How do you get an antibody to grip a surface that is part grease, part charge and part bare backbone? That is the problem posed by our site on the UPF0102 protein DVS28_a3416, from Euzebya. Leucines lie among polar residues on a helix, neighbouring strands offer both side chains and peptide groups, and a loop carries aspartates. Any polar group we bury gives up water and needs something in return.

Here is the target: MHDRQQLGAHGEALAADHLRAAGHEILHRNWRTSVEGVRGELDLVTRDRDTLVVVEVKTRRSTLAGTASEAVGWQKRRRLRRLTGLYLAEHPHRGPVRGDVVALDLADDGRWAITHHRGVW

And here is our starting antibody Fv: VH: QVQLVQSGAEVKKPGASVKVSCKASGYIFSYAAFHWVRQAPGQGLEWMGRIDWKKGKTKYAPRLQDRVTMTRDTSTSTVYMELSSLRSEDTAVYYCARFGNPKGDYWGQGTTVTVSS VL: DVVMTQSPLSLPVTLGQPASISCKSSQSLSDNTTVTYLNWFQQRPGQSPRRLIYWASIRASGVPDRFSGSGSGTDFTLKISRVEAEDVGVYYCMQDFQAPYTFGQGTRLEIK

Modelled complex:
């Protein structure tokens, strides 16, 4: 749907703004590997000081404003870890690597709520 | 870009009603909400209520809830605020605003409503 | 209703000097999320309000970096690092944590 695509785009833009305000450097958005036959993308790849942070962005229209997002499911986590390994093969990084979730909820009054779960995958 | 254009100034007597329109141009994100905020002469801002664009669901400030009605017409991209049983203290500039993008909002130019005998 | 209290209500400032505006809420503006529902608006003479800050500390699009917001819980501050002539106007804090949404009384910033 056009509006659901717009919702996702708004959420990713807000997640990027939040991460920059928190001191992250945005390295890539919607990154895809150059390896043929591998599908999927990393929503945001950032640097927080010496840590590479791969961020999964979840955006939704919530009936409960400010509801935090849940953990990334087992299958999705595995895919994201594979993509992260491919990212590191193409963009070497020395230091810790972390998986985060940033959840964006749009309330009925048009306000956005954001919850940042650090190191959850 | 969204532009909000409000209807013109109104002069009303106590006990009358006023209906202010706010027309949006450009794309309207269907999950947006429209808010009404008023400002009496020399005073601060008072939130009156909001209406969500998609469902037309409303929430009003309790002080006004028995006198205010907000509606929207998706075919004309217009929201309305009607305030009944007007009193002299309802003299104010009435603003509509579209929220739903916290990076920035869109505000109408304001509509002056004067209530005098 | 959540009461928002600003100080000072009148703020004369010399051009190029910093300015600071305090806002206190009668209750916390956050719950079990990381978001604090505190906003700052600017209203220049004769104009509609303009959002400067949301989530207590994030500048809205197009807002100069001399504006910054801080605070948590019930105590919030808007700072202007170097006041310019275009900053004349009234500044409002506003909570959108719960309806009815409420504004502070306003702080009138003037160049002295």
């Amino acid at each position: 749907m056009h509006d659901r695509q717009q919702l996702g785009a708004h959420g990713e833009a807000l997640a990027a703004d939040h991460l920059r305000a928190a001191g992250h450097e945005i390295l890539h958005r919607n990154w895809r590997t150059s390896v043929e036959g591998v599908r999927g993308e990393l929503d945001l790849v950032t640097r927080d000081r010496d840590t590479l942070v791969v961020v999964e962005v979840k955006t939704r229209r919530s009936t409960l404003a400010g509801t935090a997002s849940e953990a990334v499911g087992w299958q999705k986590r595995r895919r994201l870890r594979r993509l992260t390994g491919l990212y590191l093969a193409e963009h070497p990084h020395r230091g810790p690597v972390r998986g985060d979730v940033v959840a964006l909820d749009l309330a009925d009054d048009g306000r956005w709520a954001i919850t940042h779960h650090r190191g959850v995958w | 870009q969204v532009q909000l254009v409000q209807s013109g100034a109104e002069v009303k007597k106590p006990g009358a009603s006023v209906k202010v329109s706010c027309k949006a141009s450009g794309y309207i994100f269907s999950y947006a909400a429209f808010h009404w905020v008023r400002q009496a002469p020399g005073q601060g801002l008072e939130w009156m209520g909001r209406i969500d664009w998609k469902k037309g669901k409303t929430k009003y400030a309790p002080r006004l809830q028995d006198r205010v009605t907000m509606t929207r017409d998706t075919s004309t991209s217009t929201v309305y605020m009607e305030l009944s049983s007007l009193r002299s203290e309802d003299t104010a500039v009435y603003y509509c605003a579209r929220f739903g993008n916290p990076k920035g909002d869109y505000w109408g130019q304001g509509t002056t409503v004067t209530v005098s005998s | 209703d959540v009461v928002m209290t600003q100080s000072p209500l009148s703020l004369p400032v010399t051009l190029g000097q910093p300015a600071s505006i305090s806002c206190k809420s009668s209750q916390s503006l956050s719950d079990n999320t990381t978001v604090t529902y505190l906003n700052w608006f600017q209203q220049r003479p004769g104009q509609s309000p303009r959002r400067l800050i949301y989530w207590a500390s994030i500048r809205a699009s197009g807002v100069p970096d001399r504006f910054s917001g801080s605070g948590s819980g019930t105590d919030f501050t808007l700072k202007i690092s170097r006041v310019e002539a275009e900053d004349v106007g009234v500044y409002y804090c506003m909570q959108d944590f719960q309806a009815p949404y409420t504004f502070g009384q306003g702080t009138r910033l003037e160049i002295k």

I call the antibody's residues heavy or light, numbered sequentially along each chain rather than by an antibody scheme. All the structures and binding effects I describe are computed predictions, and none was measured at the bench. Each mutant is made from, and compared with, the best design so far, the incumbent.

## Mutant 1: light 96

We begin with light p.Asp96Trp, and predicted affinity is higher. In CDR-L3, the aspartate makes a backbone hydrogen bond to target Arg111. Tryptophan keeps that bond and lays its broad ring against target Asp109, Gly110 and Arg111. The added surface probably explains the gain, and this becomes our incumbent.

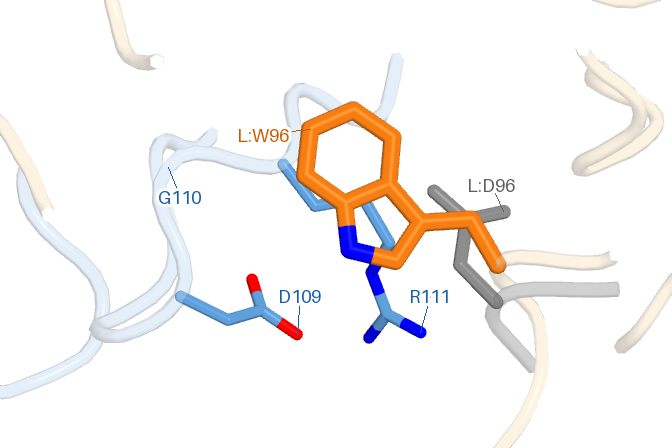
Light p.Asp96Trp, with the old side chain gray, the new one orange, and target Asp109, Gly110 and Arg111 blue. In every panel, a dashed line is a polar contact in that particular model; the discussion ignores those that don't recur across predictions.

## Mutant 2: light 37 and 97

Pairing light p.Tyr37Gln with light p.Phe97Tyr gives higher predicted affinity. Glutamine rests against target Arg111, as the tyrosine did, and adds a hydrogen bond to the backbone of target Trp112. Light 97 keeps its backbone bond to target Arg111 with either ring. The new bond is a tempting explanation, but this comparison cannot separate the changes. We carry both forward.

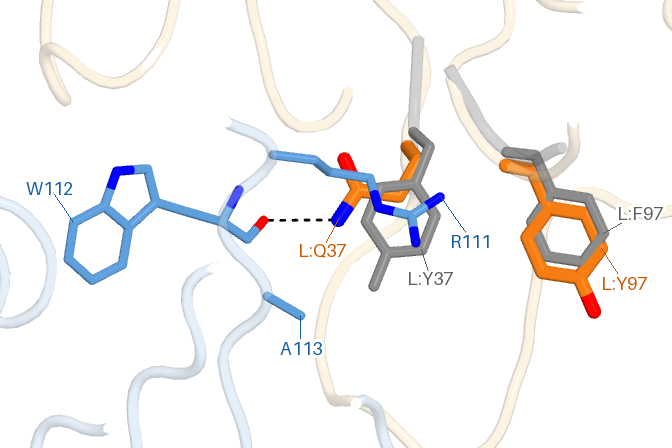
Light p.Tyr37Gln and p.Phe97Tyr beside target Arg111, Trp112 and Ala113.

## Mutant 3: heavy 50

With heavy p.Arg50Trp, predicted affinity is about the same. Either side chain in this CDR-H2 position lies against target Asp108 and Asp109. You might expect those acids to need a positive partner, yet a large neutral ring seems to serve equally well. The incumbent keeps arginine.

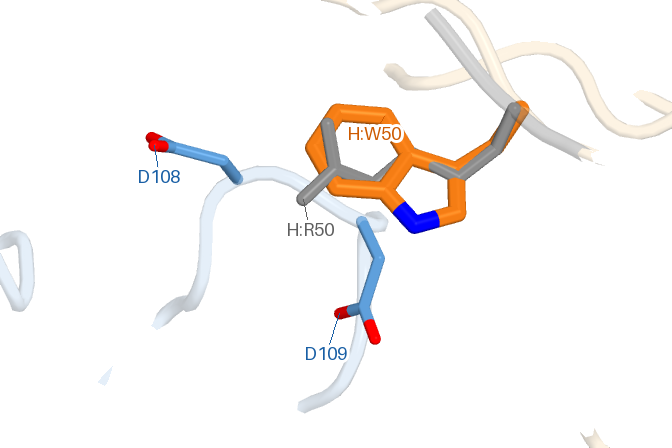
Heavy p.Arg50Trp with target Asp108 and Asp109.

## Mutant 4: light 96

Now take light p.Trp96Asp: predicted affinity is lower. Aspartate still touches target Arg111 and keeps the backbone bond, but it leaves target Asp109 and Gly110. Farther off, a bond between the backbones of light Thr34 and target Ile114 disappears. This supports the idea that the ring's coverage matters, and tryptophan stays.

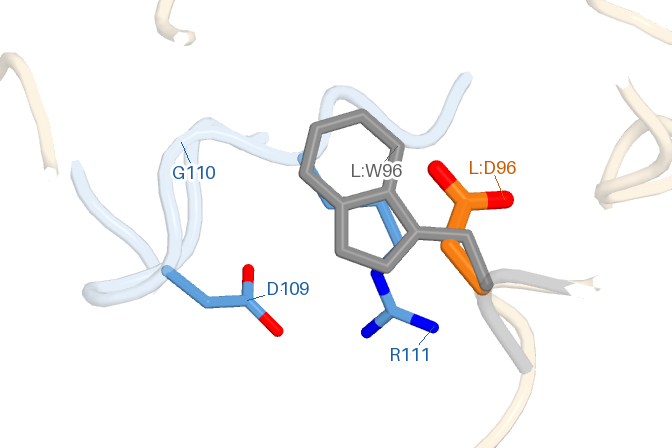
Light p.Trp96Asp near target Asp109, Gly110 and Arg111.

## Mutant 5: heavy 27

Heavy p.Tyr27Glu leaves predicted affinity essentially unchanged. The CDR-H1 tyrosine leans on Gln6 in the target helix, whereas glutamate only grazes it. That contact apparently contributes little, but with nothing gained we keep the incumbent.

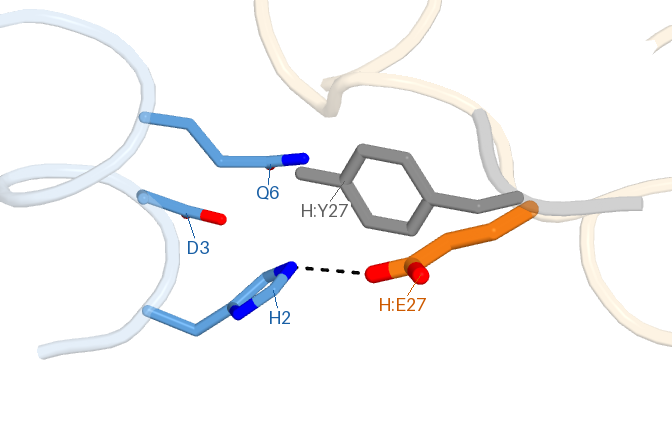
Heavy p.Tyr27Glu alongside target His2, Asp3 and Gln6.

## Mutant 6: light 55

Predicted affinity for light p.Trp55Met is lower. This CDR-L2 tryptophan spans helix and strand, touching target Leu14, Trp112, Ala113 and Ile114 while hydrogen bonding to the backbone of target Trp112. Methionine preserves most of the greasy contact, but loses target Ala113 and has no side-chain donor for the bond. The backbone link from light Thr34 to target Ile114 also goes. Being hydrophobic seems insufficient here, so we retain tryptophan.

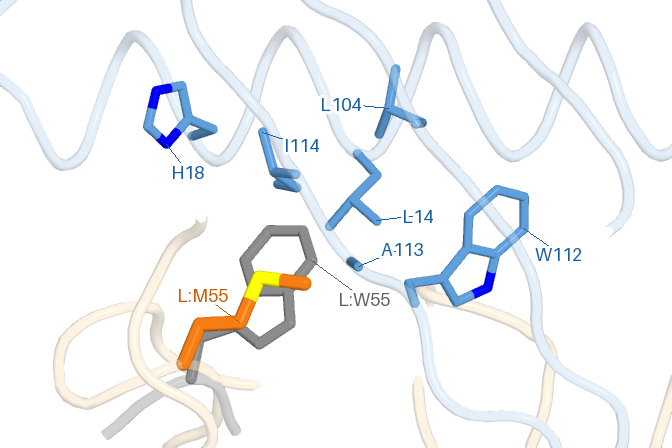
Light p.Trp55Met among target Leu14, Trp112, Ala113 and Ile114.

## Mutant 7: light 96

Next comes light p.Trp96Gln, and predicted affinity is much lower. Glutamine keeps the contact and backbone bond with target Arg111, but gives up target Asp109 and Gly110. Light Ile58 also parts from target Asp17. If tryptophan's only merit were removing a negative charge near an acidic loop, neutral glutamine should do well too. I infer that the ring itself counts, and it remains.

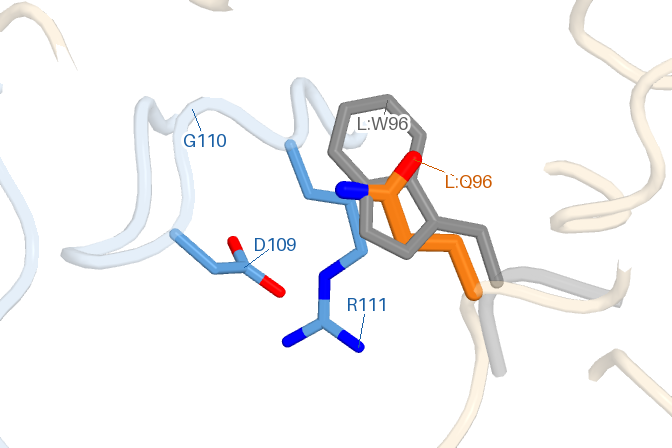
Light p.Trp96Gln with target Asp109, Gly110 and Arg111.

## Mutant 8: light 33

For light p.Thr33Ile, predicted affinity comes out lower. Threonine, in CDR-L1, merely brushes target Ala113, Ile114 and Thr115, and isoleucine brushes target Ile114 and Thr115. Such faint contacts do not explain the result. We keep threonine.

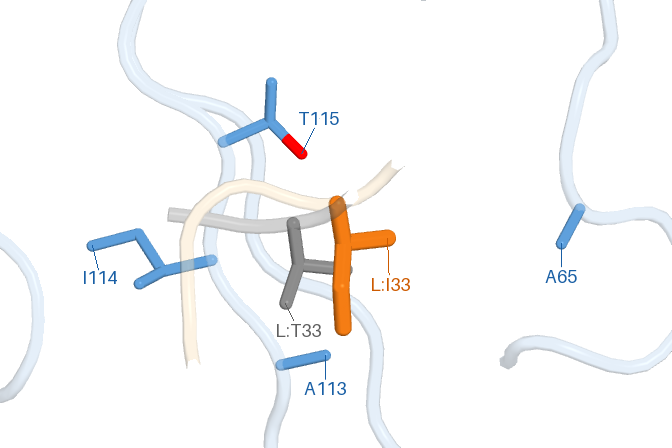
Light p.Thr33Ile near target Ala113, Ile114 and Thr115.

## Mutant 9: heavy 27 and 55

Together, heavy p.Tyr27Phe and heavy p.Lys55Tyr yield lower predicted affinity. Phenylalanine, lacking the hydroxyl, still meets target Gln6 and also reaches target His2. Heavy 55, in CDR-H2, has no lasting contact as either lysine or tyrosine. The contacts offer no clear cause, and we cannot assign the loss to either change. Neither is kept.

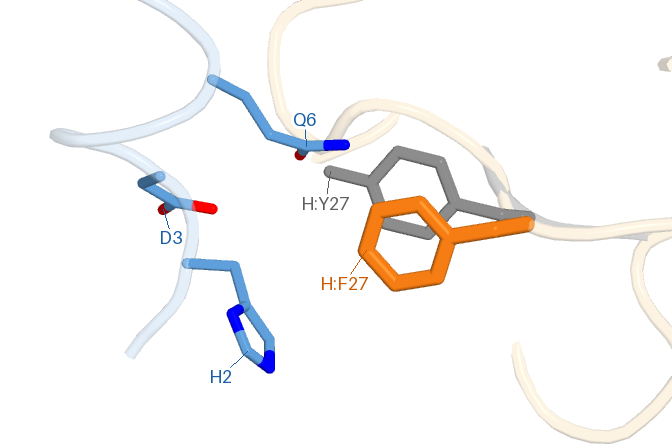
Heavy p.Tyr27Phe beside target His2, Asp3 and Gln6.

## Mutant 10: heavy 99 and light 37

Combine heavy p.Phe99Tyr with light p.Gln37Tyr, and predicted affinity is far lower. In CDR-H3, phenylalanine skims target Asp109 and Gly110, while its replacement finds no stable contact. Light Tyr37 still lies against target Arg111 but lacks glutamine's bond to the backbone of target Trp112.

The whole antibody also shifts. Heavy Tyr27 leaves target Gln6, heavy Tyr31 leaves target Leu106, and light Trp55 leaves target Ala113. This mutant alone cannot tell us which change is responsible. The incumbent stands.

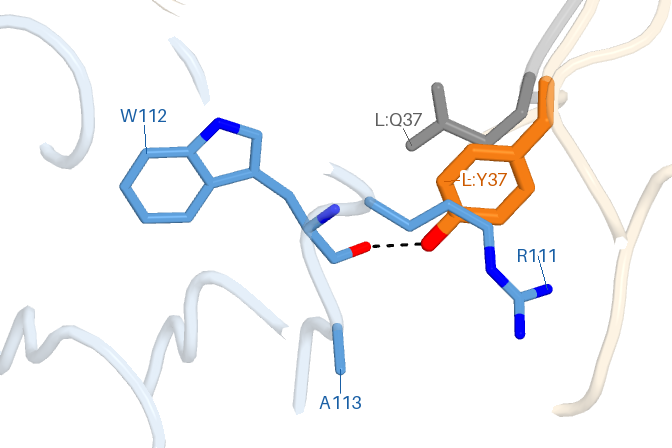
Light p.Gln37Tyr with target Arg111, Trp112 and Ala113, the old binder superimposed on the new pose.

## Mutant 11: heavy 29

Heavy p.Phe29Glu brings lower predicted affinity. The CDR-H1 phenylalanine nestles among target Gln6, Leu7, His10 and Leu106. Glutamate abandons the leucines and only skirts target Asp3, Gln6 and His10.

Its neighbours adjust: heavy Ser30 gains a backbone bond to target Asp3, and heavy Tyr31 touches and hydrogen bonds to target His10. Meanwhile heavy Tyr27 loses target Gln6, and light Thr34 loses its backbone bond to target Ile114. Losing the leucine contacts is a plausible cost, and phenylalanine stays.

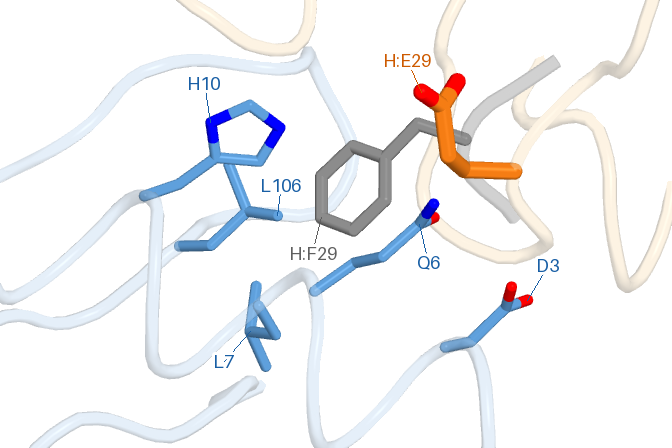
Heavy p.Phe29Glu amid target Asp3, Gln6, Leu7, His10 and Leu106.

## Mutant 12: heavy 52 and light 96

When heavy p.Asp52Gly accompanies light p.Trp96Asp, predicted affinity is much lower. Glycine removes a CDR-H2 negative charge close to target Asp108 and makes no persistent contact itself. Light 96 again retreats to target Arg111 alone. Relieving repulsion sounds helpful, yet the drop exceeds that for light p.Trp96Asp by itself, perhaps because glycine loosens its loop. We adopt neither change.

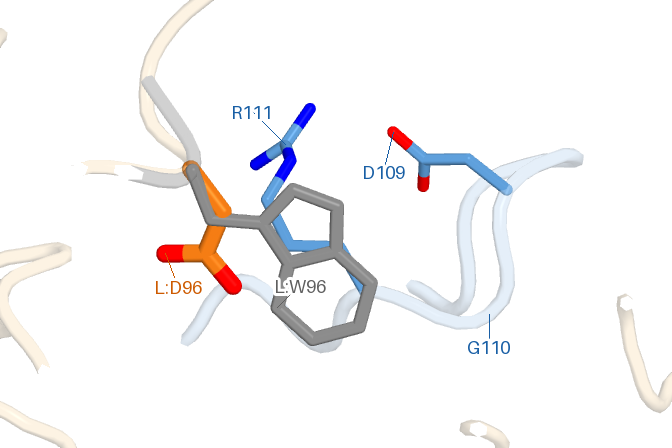
Light p.Trp96Asp alongside target Asp109, Gly110 and Arg111.

## Mutant 13: heavy 54

After heavy p.Lys54Arg, predicted affinity holds roughly level. The CDR-H2 lysine has only a glancing contact with target Asp3, while arginine sits near the like charge of target Arg61. Any repulsion appears small, possibly screened by water. Lysine stays.

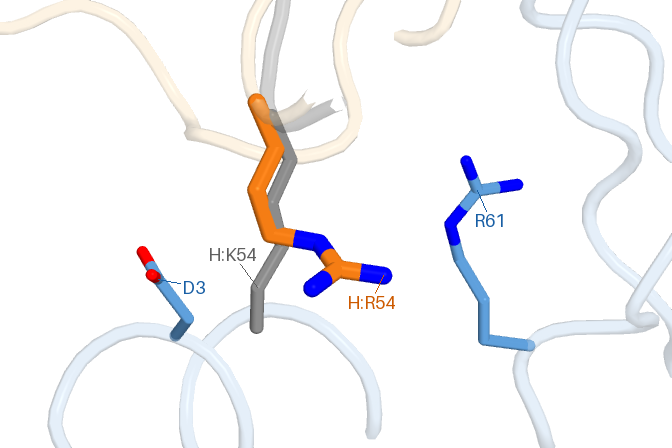
Heavy p.Lys54Arg with target Asp3 and Arg61.

## Mutant 14: light 96

With light p.Trp96Ala, we get far lower predicted affinity. A methyl group could hardly cover target Asp109, Gly110 and Arg111 as tryptophan does. That is an inference, though, because this mutant cannot be placed reliably on the target and its contacts are unknown. We keep the incumbent.

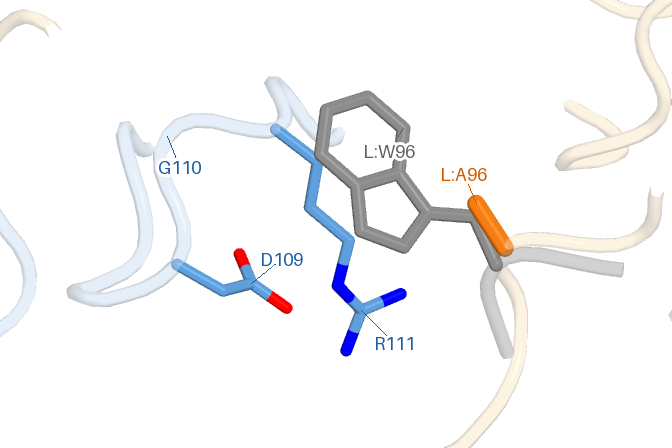
Light p.Trp96Ala shown with target Asp109, Gly110 and Arg111.

## Mutant 15: heavy 29 and light 55

Here we have heavy p.Phe29Tyr plus light p.Trp55Tyr, and predicted affinity is much lower. Heavy Tyr29 meets target Asp3, Gln6 and His10 but, like glutamate, loses target Leu7 and Leu106. Heavy Ser30 gains a backbone bond to target Asp3, and heavy Tyr27 leaves target Gln6.

Light Tyr55 retains target Leu14, Trp112 and Ile114, and even the hydrogen bond, but loses target Ala113. Both rings may fit less snugly, although we cannot divide the cost between them. Neither goes forward.

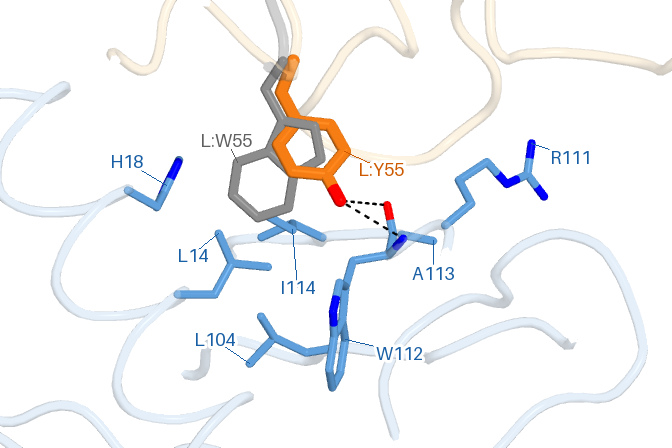
Light p.Trp55Tyr among target Leu14, Trp112, Ala113 and Ile114.

## Mutant 16: heavy 99

On its own, heavy p.Phe99Tyr gives higher predicted affinity. Where phenylalanine only skims target Asp109 and Gly110, tyrosine settles against Gly110. Next door, heavy Gly100 gains a hydrogen bond between its backbone and that of target Gly110. These gains seem to outweigh light Ile58 losing target Asp17, and we keep the change.

Now recall mutant 10, which differs from this one only in having tyrosine at light 37. At least alongside heavy Tyr99, the predictions strongly prefer glutamine there.

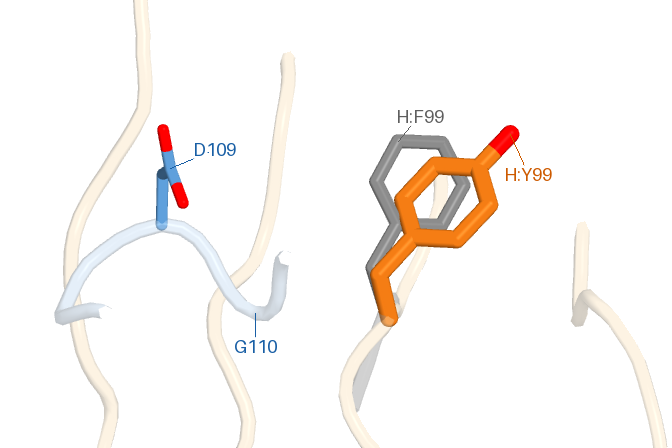
Heavy p.Phe99Tyr beside target Asp109 and Gly110.

## What this target wants

Our best design is mutant 16, whose predicted affinity is far higher than the start's and whose interface is modelled with confidence. It carries heavy p.Phe99Tyr with light p.Tyr37Gln, p.Asp96Trp and p.Phe97Tyr.

Here is its sequence: VH: QVQLVQSGAEVKKPGASVKVSCKASGYIFSYAAFHWVRQAPGQGLEWMGRIDWKKGKTKYAPRLQDRVTMTRDTSTSTVYMELSSLRSEDTAVYYCARYGNPKGDYWGQGTTVTVSS VL: DVVMTQSPLSLPVTLGQPASISCKSSQSLSDNTTVTQLNWFQQRPGQSPRRLIYWASIRASGVPDRFSGSGSGTDFTLKISRVEAEDVGVYYCMQWYQAPYTFGQGTRLEIK

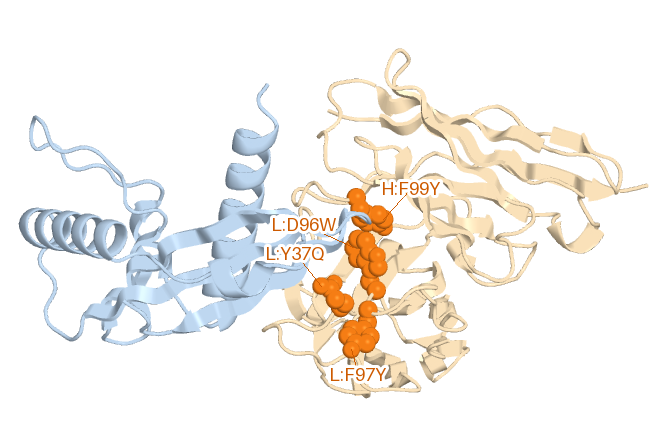
The whole final complex, with the target pale blue, the binder pale orange and the side chains that differ from the start as orange spheres.

So what do the predictions favor? First, broad rings in particular places. Light Trp96 covers target Asp109 through Arg111, light Trp55 bridges target Leu14 and the strand around target Trp112, and heavy Phe29 reaches target Leu7 and Leu106.

Second, they favor hydrogen bonds to the target's backbone. The amide of light Gln37 and the indole of light Trp55 both engage target Trp112, while tyrosine at heavy 99 appears to help heavy Gly100 pair with target Gly110. Light Tyr97 comes along, but its own contribution is untested. There is more latitude at heavy 27, 50 and 54, which tolerate glutamate, tryptophan and arginine respectively.

Finally, they argue against smaller side chains at light 96, methionine at light 55, isoleucine at light 33, a carboxylate at heavy 29, and light Tyr37 together with heavy Tyr99. Even swapping one aromatic for another deserves caution. As modelled, this target prefers closely fitted rings, with polar partners placed to meet its exposed backbone.